Student: A lone tryptophan marks one edge of the site on our target, a transcriptional repressor from a Chloroflexota bacterium.

The target reads: MIASGSVDDHVDEILHRLGCRVTQPRREVARLLASKRGAFSAESINEELPGVGRATVYRTIRLLAEAGVLCKALLPDGSPRYSIDHSWHHHHLICSSCETVEEFRSAELERLLCELGAEIPGRVLGHQVDFYVNCPDCLQDEGADEARSTADNGG

The starting minibinder reads: QSSYLFKFLFEDKDGNMRLARFVIEEDAKGKGDEVAEEVAKILKEKGASDDNIEQAVEIVKEALN

The two are predicted to dock like this:
């Protein structure tokens, strides 16, 4: 059963609390982000909004990530990817080959992190654990490529 | 002690961007369909589009089932 209903905020109020004036272009950024179903880069959002300045797009995304509306994952080269933070306790699998960013959830990982939190001095305000992997599709393709390559060489 | 926090960014029918938060008790694990139905009902009352609601339902079910 849902223990507490919903508490909702206007995004305008969230941005205002961060010292940011709400503008029509920033609303357009938030509207587009609400339509996204996976990870995105700030550059891809800017390309979809030609009427919004690059600085506005990047700043809005950073502010929403700071406010916990978006979560941030870093590609191996340090490039950021963002997604709507739909759930507080999820983590990312980041494929080093194809750069796909997927969400990962594990009850055992959360239990371990909670147990460790009891040993950490102070109050833990949050955590994020990301894994850099070769995704199953890349592993399957790598295996196929290796088999094809060895067959070509003949041994 | 543990609970799930779900957050959904959506545009209501007046054009305002909203962030809805749901706190779901951990004993709801395995009850994703029931929770998703309640979330969908609340989001619909708040004016979220059918597309936003469908996405929220998928997320809740994946997390809790």
């Amino acid at each position: 059963m849902i223990a507490s209903g919903s508490v909702d905020d206007h995004v305008d109020e969230i941005l205002h609390r961060l010292g940011c004036r709400v503008t029509q272009p920033r609303r357009e950024v938030a509207r587009l982000l609400a339509s996204k179903r996976g990870a995105f880069s700030a550059e891809s959002i800017n390309e979809e909004l030609p009427g919004v300045g690059r600085a506005t797009v990047y700043r809005t995304i950073r502010l929403l990530a700071e406010a916990g509306v978006l979560c941030k994952a870093l590609l191996p080269d340090g490039s950021p990817r963002y997604s709507i933070d739909h759930s507080w306790h999820h983590h990312h699998l980041i494929c080093s080959s194809c750069e796909t960013v997927e969400e990962f959830r594990s009850a055992e990982l959360e239990r371990l992190l909670c147990e460790l939190g009891a040993e950490i001095p102070g109050r833990v305000l949050g955590h994020q654990v990301d894994f850099y992997v070769n995704c199953p599709d890349c592993l399957q393709d790598e295996g196929a490529d290796e088999a094809r390559s060895t067959a070509d060489n003949g041994g | 002690q543990s609970s799930y926090l779900f957050k959904f960014l959506f545009e209501d029918k007046d054009g305002n961007m909203r962030l809805a938060r749901f706190v779901i008790e951990e004993d709801a694990k395995g009850k994703g369909d029931e929770v998703a139905e309640e979330v969908a009902k609340i989001l619909k009352e708040k004016g979220a589009s059918d597309d936003n609601i469908e996405q929220a339902v998928e997320i809740v079910k994946e997390a809790l089932n």

How should I read the comparisons?

Tutor: Every structure is modelled, and every verdict on binding is a prediction from that model, not a measurement. Each mutant is built on the best binder so far, the current lead, and compared with it.

Student: What does A20Q do, in the binder's second strand?

Tutor: It is predicted to bind more tightly. Ala20 only grazes target Val7 and Asp8, whereas Gln20 rests against Asp8 and hydrogen-bonds to the Val7 backbone. The longer, neutral side chain probably supplies reach and a polar partner. We keep it.

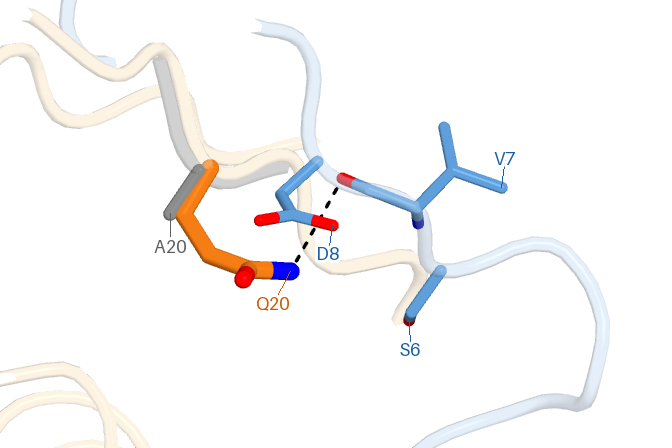
A20Q beside target Ser6, Val7 and Asp8, with the old side chain gray, the new one orange and target residues blue. Dashes in these pictures mark polar contacts in a single prediction; only those that persist from model to model count as bonds in the text.

Student: And F6E with K7A, in the first strand?

Tutor: This mutant is predicted to bind far more weakly, with no reliable placement. Binder Phe6 makes little contact, but Lys7 forms a salt bridge with target Asp85 and hydrogen-bonds to the Gly68 backbone. Alanine's side chain can do neither, though F6E may share the blame.

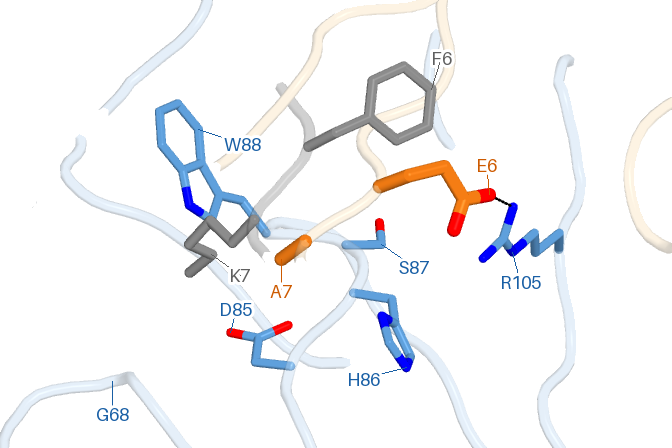
K7A and F6E near target Gly68, Asp85, His86 and Trp88.

Student: What about M17V in the second strand and N52Q in the second helix?

Tutor: Tighter binding is predicted, and both join the current lead. Like methionine, binder Val17 lies against target Val11, Ala30 and Arg31, while position 52 still just brushes target Ala34. Valine favors strands, which may help, but the contacts don't explain the gain.

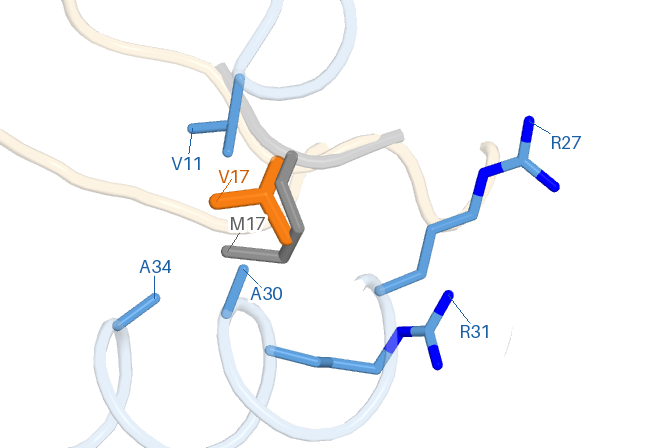
M17V among target Val11, Ala30 and Arg31.

Student: Suppose we make L19N, in the second strand, and Q52Y.

Tutor: That pair is predicted to bind much more weakly. Binder Leu19 touches target Ile14 and Val69; Asn19 loses Val69 and puts a polar group on a greasy patch, a likely cost. Tyr52 only skims target Arg37 and His86, and its share is unknown.

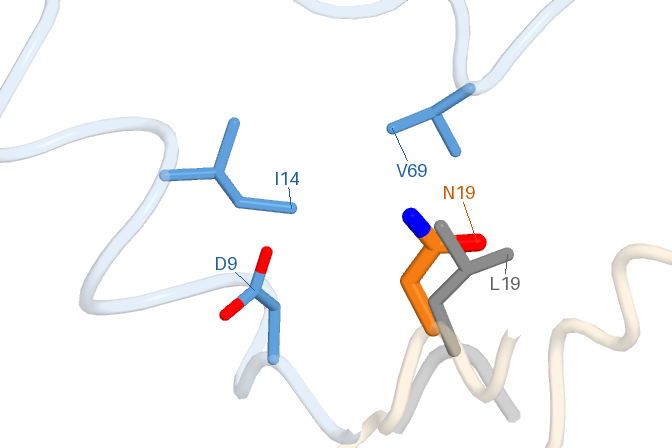
L19N with target Asp9, Ile14 and Val69.

Student: How do Q52F and Q55W fare in the second helix?

Tutor: Predicted binding is about the same, so the current lead stays. Binder Trp55 keeps glutamine's contact with target Arg37 and adds His86, while Phe52 hardly engages. Elsewhere, hydrogen bonds come and go, perhaps cancelling any benefit.

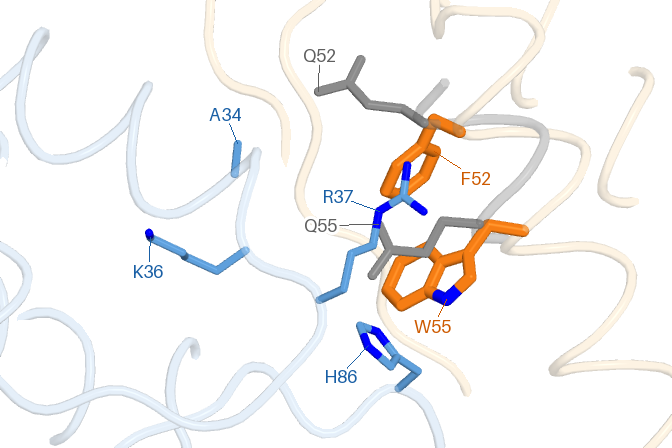
Q55W and Q52F near target Ala34, Arg37 and His86.

Student: What happens with F10S, in the first strand, and Q20V?

Tutor: The mutant is predicted to bind more weakly. Binder Phe10 only grazes target Ala34, and Ser10 makes no lasting contact. Val20 still meets target Asp8 but cannot offer glutamine's hydrogen bond to Val7. Either mutation could be responsible.

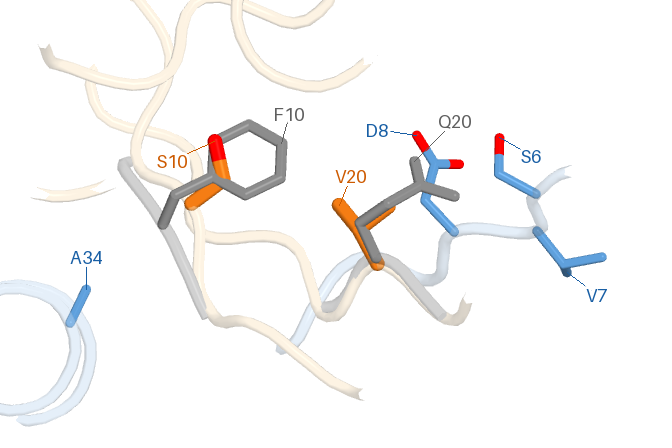
Q20V and F10S with target Val7, Asp8 and Ala34.

Student: And F10Y together with D14N, in a loop?

Tutor: Together they are predicted to bind more tightly, and both carry forward. Binder Tyr10 leans on target Asp8 and hydrogen-bonds to it, which phenylalanine's ring cannot do. Position 14 has no steady target contact either way, so the hydroxyl is the likelier, though unproven, cause.

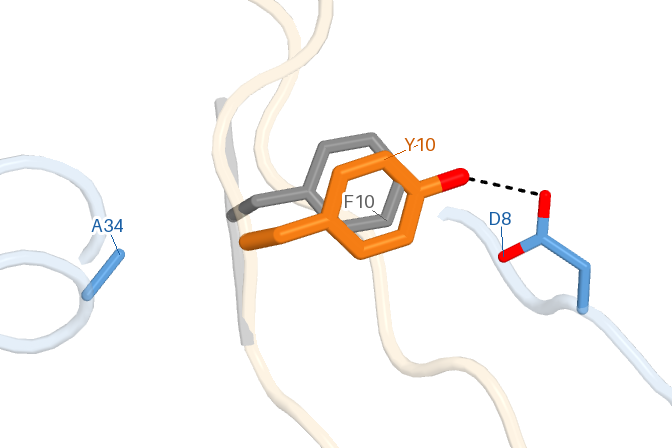
F10Y with target Asp8 and Ala34.

Student: How about L19I and F22R, both in the second strand?

Tutor: Far weaker binding is predicted, and the model cannot place this binder with confidence. Isoleucine branches nearer the backbone than leucine and may fit target Ile14 and Val69 poorly. F22R also swaps a ring lying on target Ile2 for a charge, so the cause is uncertain.

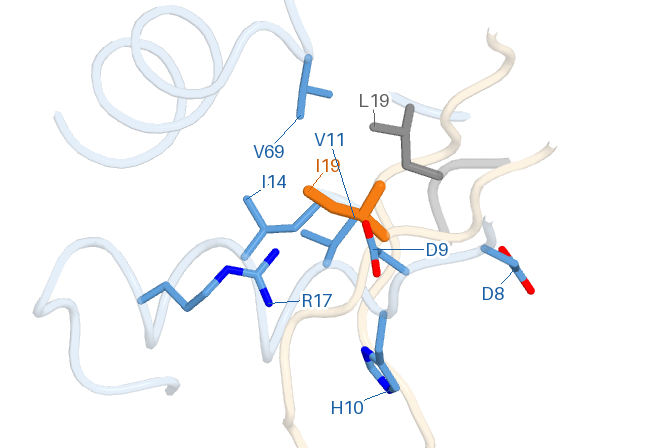
L19I, overlaid on the earlier design's pose, near target Asp9, Ile14 and Val69.

Student: What of Q20E with I59Y, in the second helix?

Tutor: They are predicted to bind much more weakly. Binder Glu20 loses the hydrogen bond to target Val7 and brings negative charge beside Asp8, which also loses its bond to binder Tyr10. Repulsion is plausible. Tyr59 keeps isoleucine's contact with target His86 and adds a hydrogen bond to Glu103, without rescuing the pair.

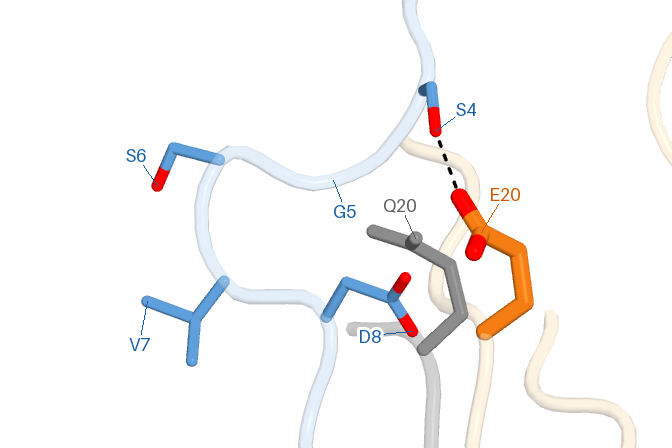
Q20E beside target Val7 and Asp8.

Student: And K7P plus Y10F?

Tutor: Binding is predicted to be far weaker, with no trustworthy pose. Proline lacks both lysine's charge for target Asp85 and the backbone NH available for pairing with His86. Binder Phe10 also gives up the hydroxyl that meets target Asp8. Earlier leads tolerate that phenylalanine, so proline is the stronger suspect.

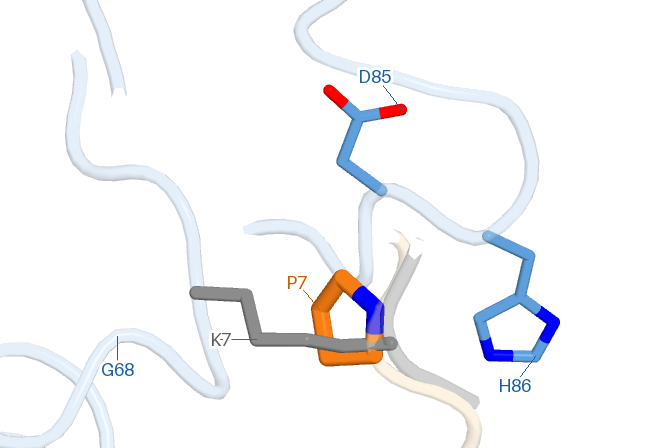
K7P with target Gly68, Asp85 and His86.

Student: What if we try R21K in the second strand and D51E in the second helix?

Tutor: Predicted binding is essentially unchanged, and we keep the current lead. Binder Lys21 retains backbone pairing with target Val7 but loses arginine's salt bridge to Asp9. Glu51 loses aspartate's bridge to target Arg37. Apparently neither bridge is essential.

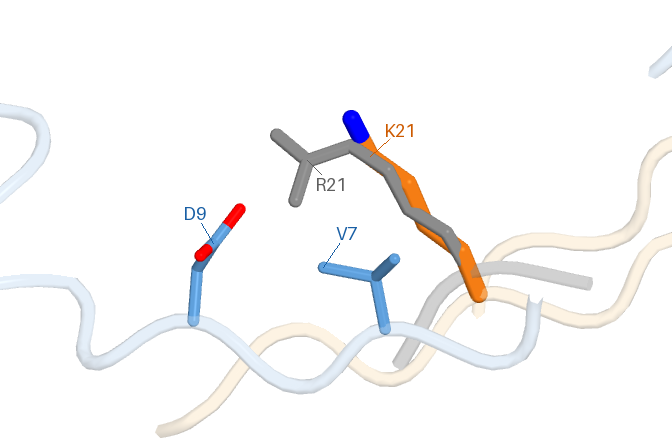
R21K beside target Val7 and Asp9.

Student: How do L5Q and E25S do, one in each of those strands?

Tutor: This mutant is predicted to bind more tightly and becomes the current lead. Binder Gln5 rests on target Trp88, as leucine does. Where Glu25 scarcely reaches target Met1, Ser25 pairs with it backbone to backbone. That may extend the strand pairing, but neither mutation is tested alone.

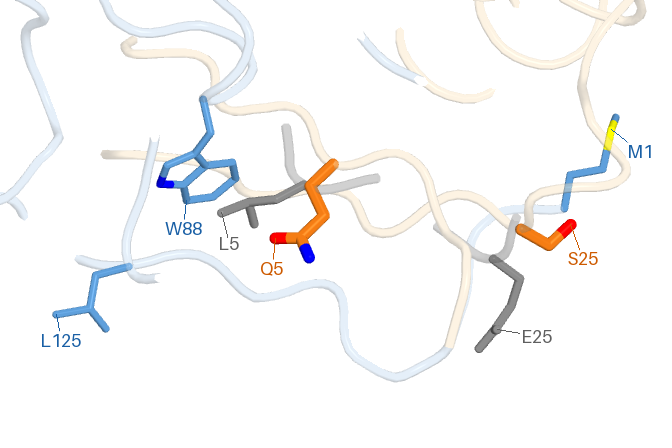
L5Q and E25S with target Met1 and Trp88.

Student: What about N16E in the second strand and K46D in the first helix?

Tutor: Much weaker binding is predicted. Binder Glu16 loses asparagine's hydrogen bond to target His10 and sits near the like-charged Asp12. Asp46 abandons lysine's salt bridge to target Asp8. Both add negative charge facing an acidic stretch, which probably hurts.

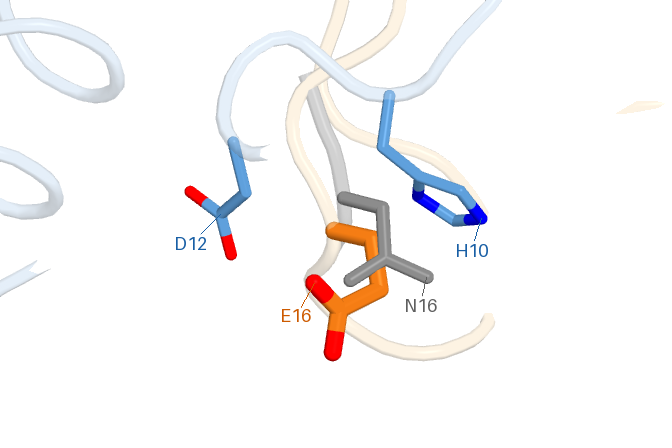
N16E near target His10 and Asp12.

Student: And L19A alone?

Tutor: It is predicted to bind far more weakly. Binder Ala19 keeps the backbone pairing with target Asp9 but reaches neither Ile14 nor Val69, and binder Lys7 loses its bridge to target Asp85. This isolates leucine's value, and with the asparagine and isoleucine mutants suggests that size, greasiness and shape all matter.

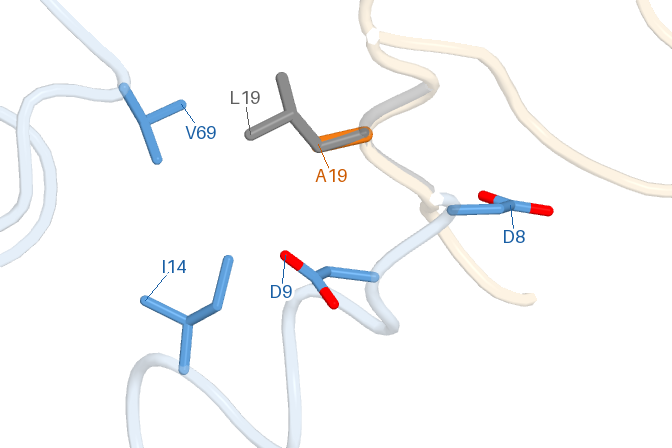
L19A with target Asp9, Ile14 and Val69.

Student: What do Q20A and S25E give?

Tutor: The pair is predicted to bind more weakly. Binder Ala20 loses the hydrogen bond to target Val7 and most contact with Asp8. Glu25 keeps the backbone pairing with target Met1, so that pairing doesn't require serine. Losing glutamine is the likelier cost, given A20Q.

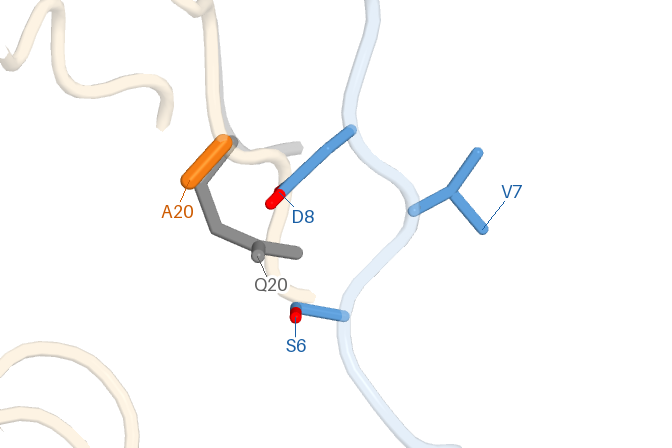
Q20A beside target Ser6, Val7 and Asp8.

Student: And R18Y in the second strand with E34Y in the first helix?

Tutor: Weaker binding is predicted. Binder Tyr18 covers target Asp8, Asp9 and His10 as arginine does, but forms no salt bridge with Asp8. Tyr34 loses a faint touch on target Met1. The missing positive charge may matter more, though the two aren't separated.

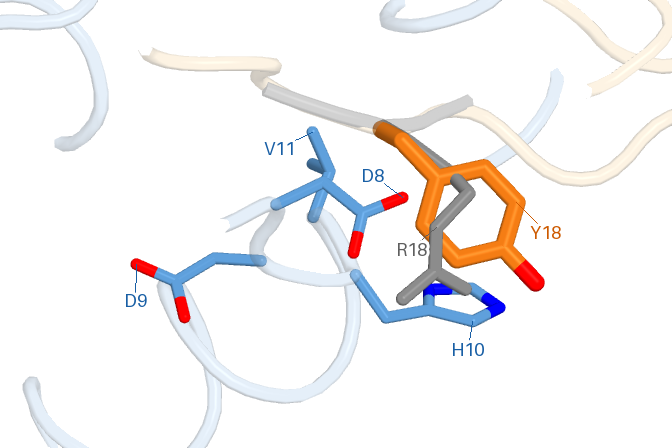
R18Y with target Asp8, Asp9 and His10.

Student: Which design comes out best?

Tutor: The one carrying L5Q, F10Y, D14N, M17V, A20Q, E25S and N52Q. It is predicted to bind far more tightly than the start, with a confidently modelled interface.

Its sequence is: QSSYQFKFLYEDKNGNVRLQRFVISEDAKGKGDEVAEEVAKILKEKGASDDQIEQAVEIVKEALN

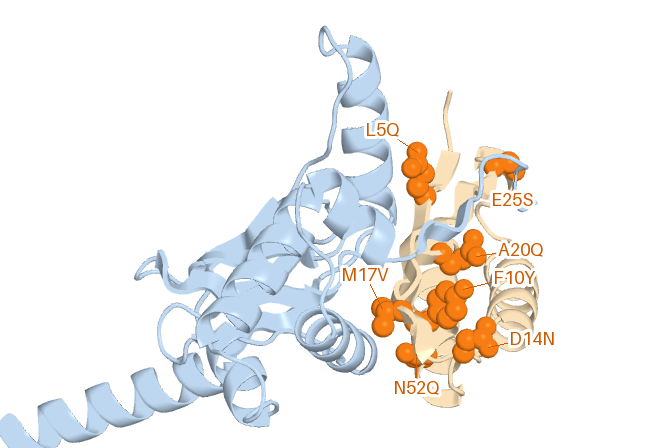
The final complex, with the target pale blue, the binder pale orange and side chains that differ from the start as orange spheres.

Student: So what does this target want from a binder?

Tutor: The predictions favor a strand that pairs along the target's first residues, from Met1 to Val11, with a neighboring strand pairing at His86. Binder Leu19 against target Ile14 and Val69 is the best-supported anchor, with binder Leu9 and Val17 supplying hydrophobic contact nearby. Binder Gln20 offers a neutral hydrogen bond to the backbone of target Val7.

On evidence from paired mutations, they also favor binder Lys7 facing target Asp85, and a hydrogen-bond donor and positive charges, binder Tyr10, Arg18 and Lys46, around target Asp8. The binder's second helix seems more tolerant near target Arg37. They disfavor acidic side chains near target Asp8 and Asp12, proline at binder position 7, and a small, polar or differently branched replacement for Leu19.